Fitting a minibinder to RNA-free ribonuclease P

The surface we are covering lies mostly near the C-terminus of RNA-free ribonuclease P. Two helices and their neighbouring loops offer aromatic rings, acidic side chains and exposed backbone to our 67-residue minibinder.

Here is the target: MQDNVIIDTSIFTNPNIYKSISLEQPIDAIEAFIGLTHKSSKKIYMPRTVYIELCKVVDLESIKSRFESSIIIKSPNRCNITINALALFDFVEDMRIRINKGLRIAEEFARDKTQDIQNTISKLREKYKEALRQGTLDSKEDVDVILLALELNGVILSGDEGINSWADKFGIRTVNPLFIQEFLSF

And here is the starting binder: SAVDRAIRRAREVVREDPSVDEAEVESIIRRIRAAEAAGDEERIRRLYVALMYALPPGGFNMWELFN

Backbone model:
Amino acid sequence: MQDNVIIDTSIFTNPNIYKSISLEQPIDAIEAFIGLTHKSSKKIYMPRTVYIELCKVVDLESIKSRFESSIIIKSPNRCNITINALALFDFVEDMRIRINKGLRIAEEFARDKTQDIQNTISKLREKYKEALRQGTLDSKEDVDVILLALELNGVILSGDEGINSWADKFGIRTVNPLFIQEFLSF
Amino acid sequence: SAVDRAIRRAREVVREDPSVDEAEVESIIRRIRAAEAAGDEERIRRLYVALMYALPPGGFNMWELFN
């Protein structure tokens, strides 16, 4: 089946994913994936914002030409993409819920018996980040994956919980990375 | 099990959306059950992909069903 597929960095950088295909390092996962794309009829896309982030965490220099010839680097046309109103409604509601949760976390830390202000602030920041970012689109890179999938009427292949959860709400098909081989060969 | 969760969700989608071809979805489900009984994990995974394509976009979240 000839589909447009949008990927993010998680399929390469998450050990739970690349170890599931018997690989030890992110660069090995990238090379194996490139090999799979050559056997597939699918067109594989990565947003440019996502590619920039990948290059920060993995040294692609030795395989850059192969990567760019196998994976289409394309930014979404953000001015010409429409989203359904329910998805926008739900996103705004989700943001309000998370803002209120963050306030409650801050109030809990303010009422706590504080012994060391530096440790309290550090723990507050950590708990705040975990609670507010879990299961959401928390970066412009994540948003670009969603937008590019909408533009291309594509399928998202990602190990990121927030991307997968919100793709479903935007009416985008998603594939669990555990099925990479079966999906690419379908 | 993951198989039970996937089948339950697929049937929910069929009930919620009259445009879905129920006969096609049930045919895929029968093939999933047969592959499960045979222990054919590769065939089950391929049939999950077939099930995803038989259902409308959204509502069948493979990440949640199989993580």

Every structure and binding outcome that follows is computed, with nothing measured. The residues that change are always the binder's, and the partners they touch are the target's.

We begin with W63→Y and N67→S. In helix 4, W63 rests against the target's G159, E161, N164 and P177, while N67 grazes N176. Bottom line: improved predicted binding, so both changes stay. Y63 keeps those partners and adds hydrogen bonds to the G159 backbone and, through its own backbone, to N176. S67 still only grazes. Tyrosine's hydroxyl plausibly suits this polar patch, though neither change is tested alone.

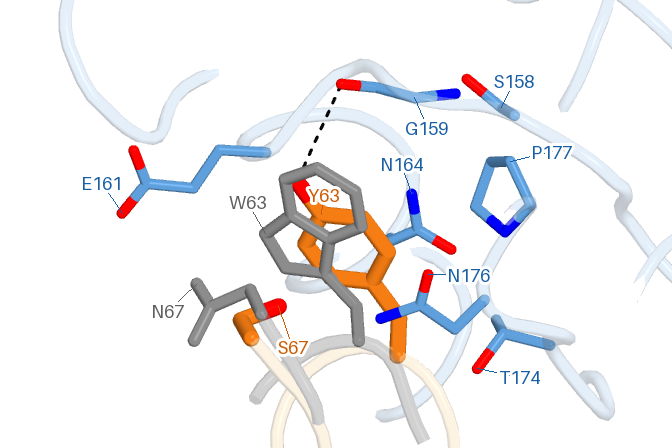
W63→Y and N67→S near target G159, N164 and N176, with old side chains gray, new ones orange and target residues blue. Throughout, dashed lines are the polar contacts of just the one model drawn; a bond that most other predictions lack is treated as absent in the text.

Next come V14→L, L55→M and G59→H. V14 has no regular partner; the backbones of loop residues L55 and G59 hydrogen-bond to target R173 and D168. This variant is one to drop, predicted to bind far worse. The binder shifts and both bonds vanish, as does its M52 bond to R173. Perhaps the loop needs glycine's flexibility.

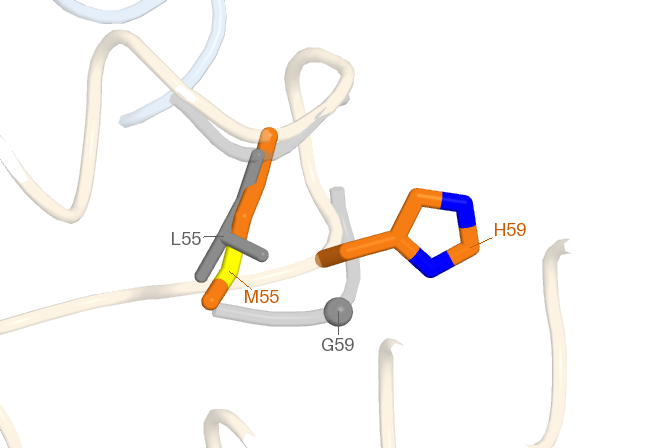
L55→M and G59→H, with the old binder laid onto the new pose.

Now take E42→F, R45→Q and N61→Q. In helix 3, E42 brushes target E182, while R45 salt-bridges to it and leans on F179. Loop residue N61 touches D168 and hydrogen-bonds to T174. The model expects binding to fall sharply. No reliable placement emerges, so losing the salt bridge is only a possible cause.

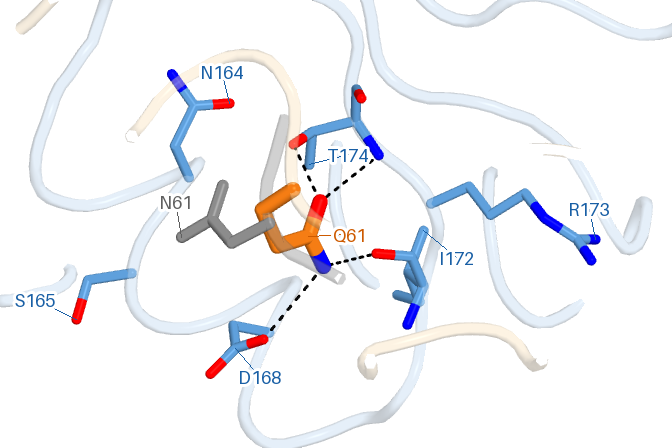
N61→Q beside target D168 and T174.

Consider V49→M with L55→K. V49, in helix 3, nestles against target E182, F183 and F186, and L55 holds R173. Predicted binding is far worse than for the best design so far. The binder sits differently: M49 keeps only F186, and K55 has no lasting contact. Methionine may be too long here, or lysine may be repelled by R173.

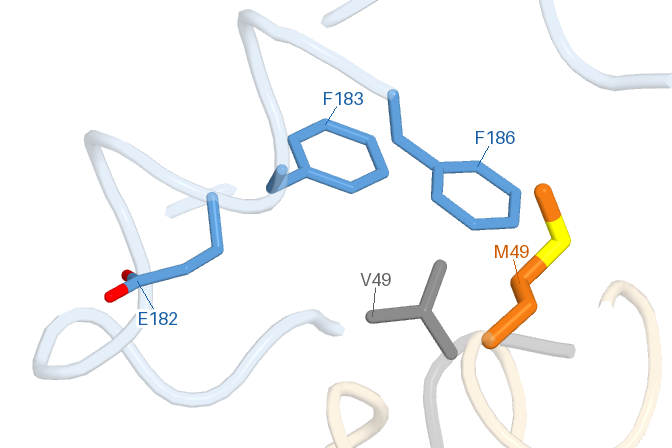
V49→M beside target E182, F183 and F186.

The next design combines I28→V, L55→M and E64→L. Neither I28 in helix 2 nor E64 in helix 4 has a regular partner; L55 bonds to R173. Bottom line: better predicted binding, and all three carry forward. M55 keeps the backbone bond, so methionine is tolerated here, and L64 skims S165. The binder's R45, N61 and S67 gain hydrogen bonds to target L178, N164 and N176. Removing a negative charge near an acidic helix may help.

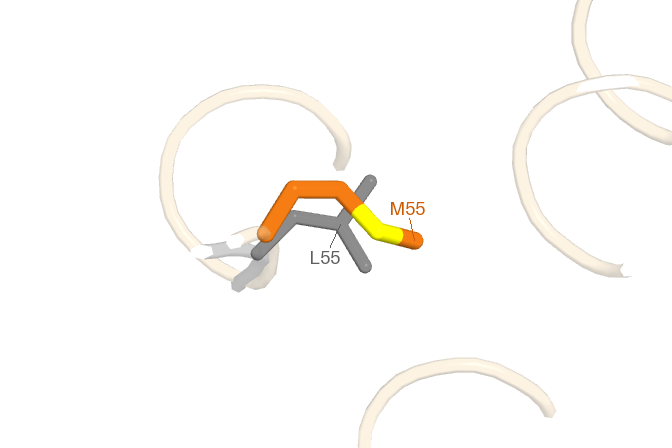
L55→M in the binder's loop.

We turn to R46→K, Y53→E and Y63→F. In helix 3, R46 brushes target E182 and F186, while Y53 lies against M1, D3 and F186, hydrogen-bonding to D3. Y63 bonds to G159 and N176. We drop this variant, which is predicted to bind far worse. It has no trustworthy pose, but glutamate could repel D3, and phenylalanine lacks the hydroxyl for G159.

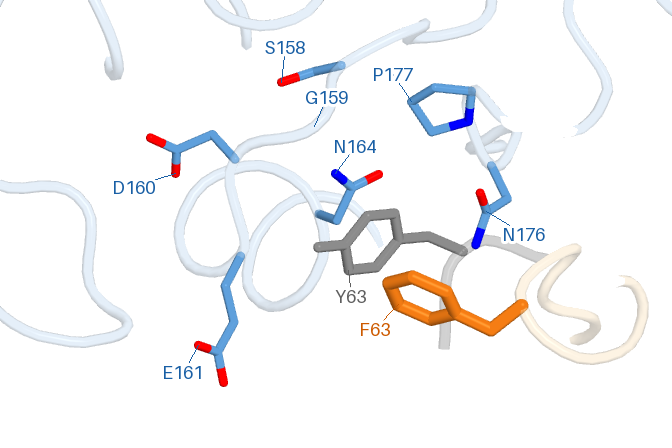
Y63→F laid onto the earlier pose, near target G159 and N176.

What about R46→H with F66→I? R46 lightly touches E182 and F186; F66, in helix 4, contacts target N176 and F179. The model expects binding to fall. H46 settles on F186. I66 keeps F179 and a backbone bond to N176 but stops packing against it, and the binder's Y63 and S67 lose their N176 bonds. A branched side chain may fill this space less well than a ring.

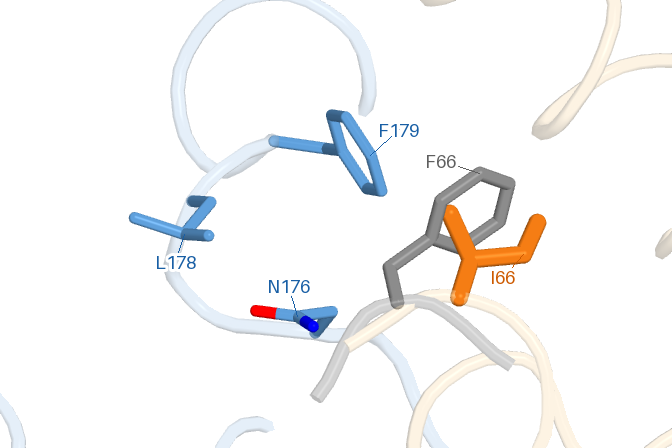
F66→I beside target N176, L178 and F179.

In the loop, we try P56→Q and G58→P. P56 grazes target R173, and G58 skims D168, G171 and I172. Predicted binding is far below that of the best design so far. No dependable pose is found. Moving a proline and losing a glycine probably reshapes the loop.

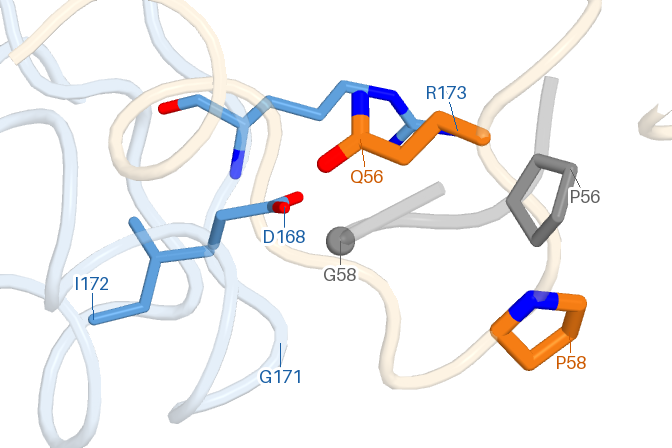
P56→Q and G58→P laid onto the earlier pose, near target D168 and R173.

Back in helix 4 come L64→Q and F66→Y. L64 skims target S165, and F66 meets N176 and F179. Bottom line: poorer predicted binding. Q64 brushes D168, while Y66 lies on L178 and F179, giving up N176. New hydrogen bonds from the binder's N61 and M62 apparently cannot compensate.

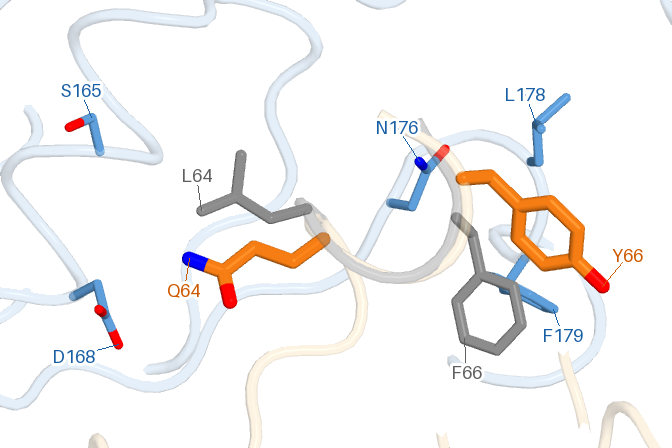
L64→Q and F66→Y near target D168, N176 and F179.

Next are M52→F and S67→N. M52, in helix 3, touches target R173, V175 and F183, its backbone bonding to R173; S67 bonds to N176. This variant goes, with weaker binding predicted. F52 reaches V155 but loses F183, and both hydrogen bonds disappear. The rigid ring may push the backbone away from R173.

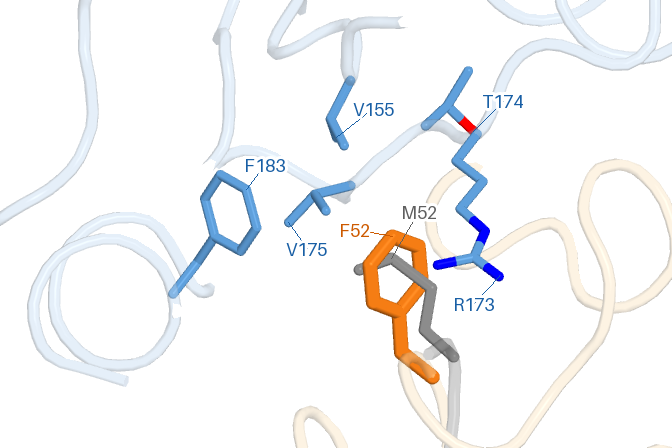
M52→F beside target V155, R173 and V175.

Now we pair R45→A with P57→S. R45 engages target L178, F179 and E182, while loop residue P57 rests on G171 and R173. The model expects binding to decline. A45 still touches F179 and E182 but loses the salt bridge and the L178 bond. S57 hydrogen-bonds to R173, presumably too little in return.

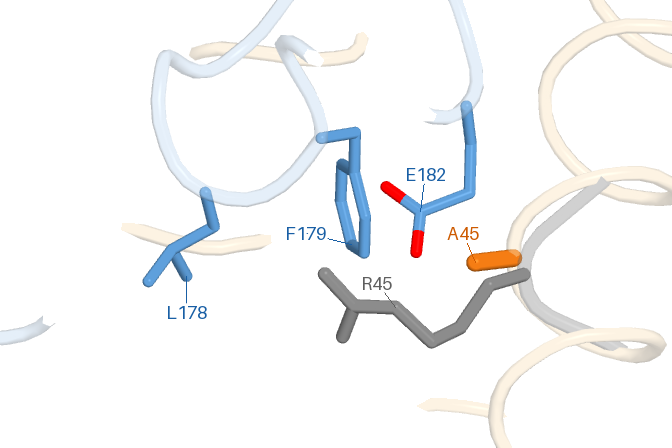
R45→A beside target L178, F179 and E182.

Take R9→K with M52→L. R9, in helix 1, has no regular partner; M52 touches target R173, V175 and F183. Predicted binding beats that of the best design so far, so we keep both. L52 retains the R173 packing and backbone bond, which phenylalanine did not fully manage, but loses V175 and F183. The contacts do not explain the gain.

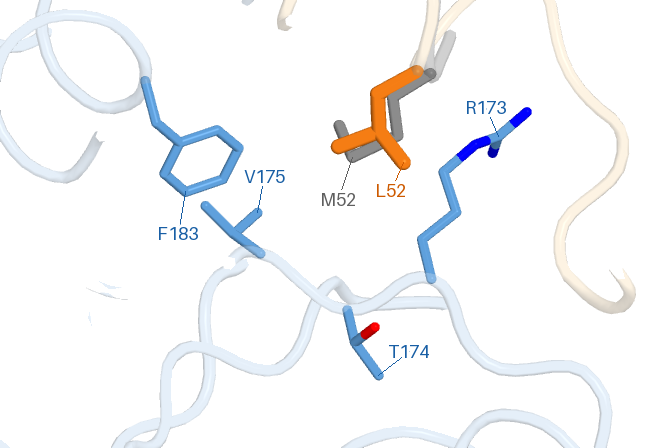
M52→L beside target R173, V175 and F183.

Then come R46→S and Y63→H. R46 brushes E182 and F186, and Y63 spans the target's patch between G159 and P177. Bottom line: much poorer predicted binding. The binder cannot be placed with confidence. Histidine, like phenylalanine, may be unable to supply tyrosine's bond to G159.

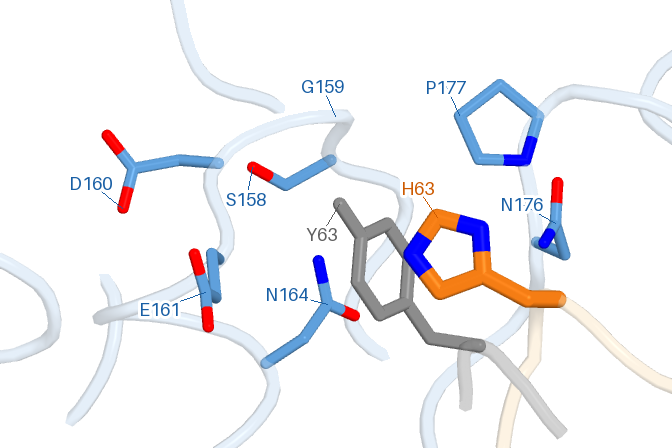
Y63→H laid onto the earlier pose, near target G159, N164 and P177.

Consider L52→Q and P57→L. Both old residues touch target R173 and bond to it through their backbones; P57 also meets G171. This variant is dropped, predicted to bind far worse. Without a reliable pose, we can only suspect that added polarity or lost proline stiffness disturbs this grip.

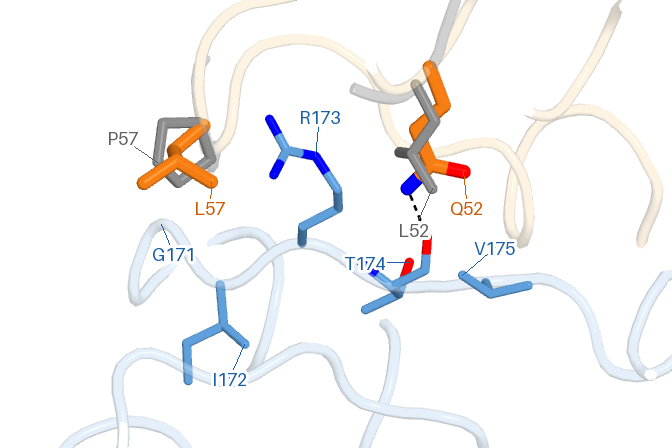
L52→Q and P57→L near target G171, R173 and V175.

Another design pairs Y53→M with P57→Q. Y53 now hydrogen-bonds to target D3 and K42 and touches M1, F183 and F186; P57 holds G171 and R173. The model expects binding to fall steeply. M53 touches only Q2 and F186, while Q57 bonds to the G154 and R173 backbones. The binder's G59 and Y63 lose their bonds to D168 and G159, suggesting that the disturbance spreads.

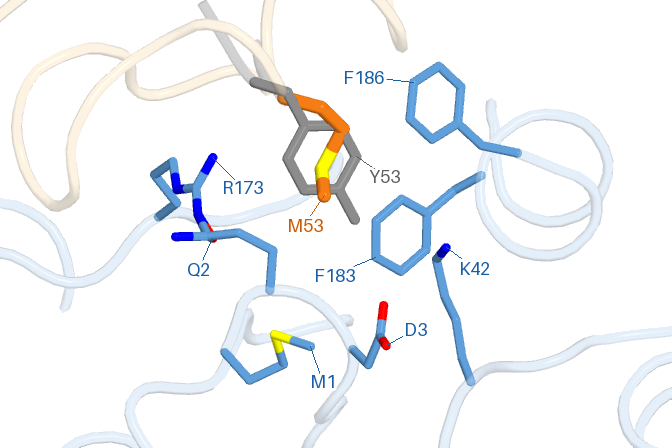
Y53→M beside target Q2, D3, K42 and F186.

Now try I32→T, M55→L and S67→N. I32, in helix 2, has no regular partner; M55 bonds to target R173, and S67 grazes N176. Predicted binding is far weaker than for the best design so far, and no convincing pose appears. Two changes merely restore starting residues, so threonine may be unsettling the binder's fold, though nothing isolates it.

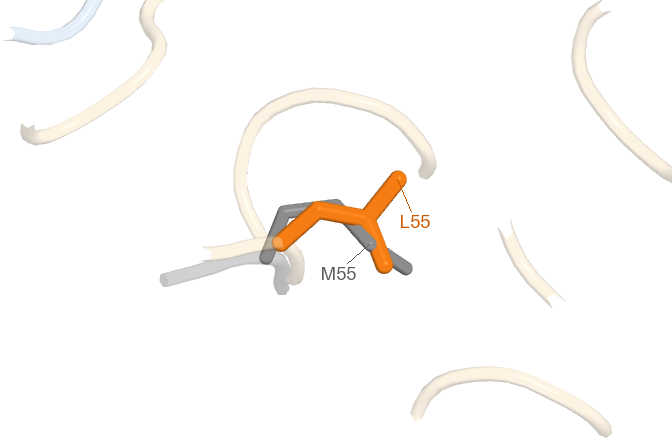
M55→L laid onto the earlier pose.

We turn to R46→Y and F66→L. R46 skims target E182 and F186; F66 rests on N176 and F179. Bottom line: far poorer predicted binding. Y46 lies against F186, L66 keeps only F179, and the binder's R45, L52 and Y63 lose hydrogen bonds. Every replacement at 66 loses packing against N176, which may be the shared cost.

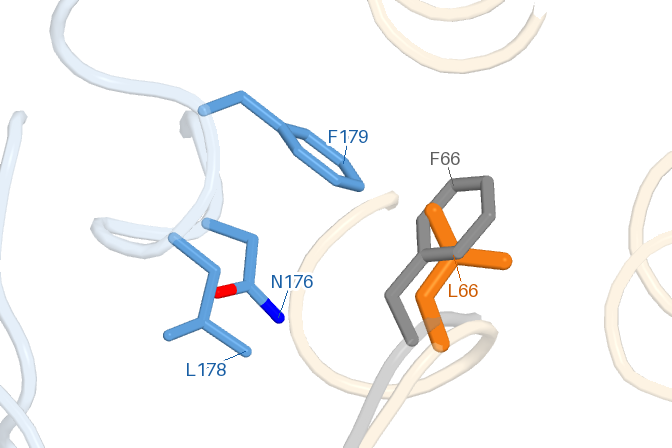
F66→L beside target N176, L178 and F179.

The best design overall carries R9→K, I28→V, M52→L, L55→M, W63→Y, E64→L and N67→S. Its interface is confidently modelled, and it is predicted to bind far better than the start.

Its sequence is: SAVDRAIRKAREVVREDPSVDEAEVESVIRRIRAAEAAGDEERIRRLYVALLYAMPPGGFNMYLLFS

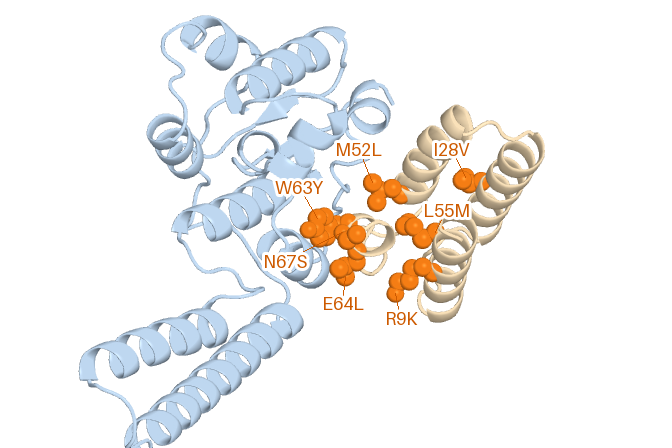
The final complex, with the target pale blue, the binder pale orange and side chains that differ from the start as orange spheres.

So what does this target want? Because changes came in groups, these lessons are inferences. In helix 3, the predictions favor arginine at 45 for target E182, compact valine at 49 against F183 and F186, leucine at 52 beside R173, and tyrosine at 53 for D3 and K42. In the loop, they favor keeping the prolines and glycines, with backbone presented to target R173 and D168. In helix 4, they favor tyrosine at 63 reaching G159 and phenylalanine at 66 across N176 and F179. They disfavor reshaping the loop, placing an acid beside target D3, and trading those aromatic anchors for smaller side chains.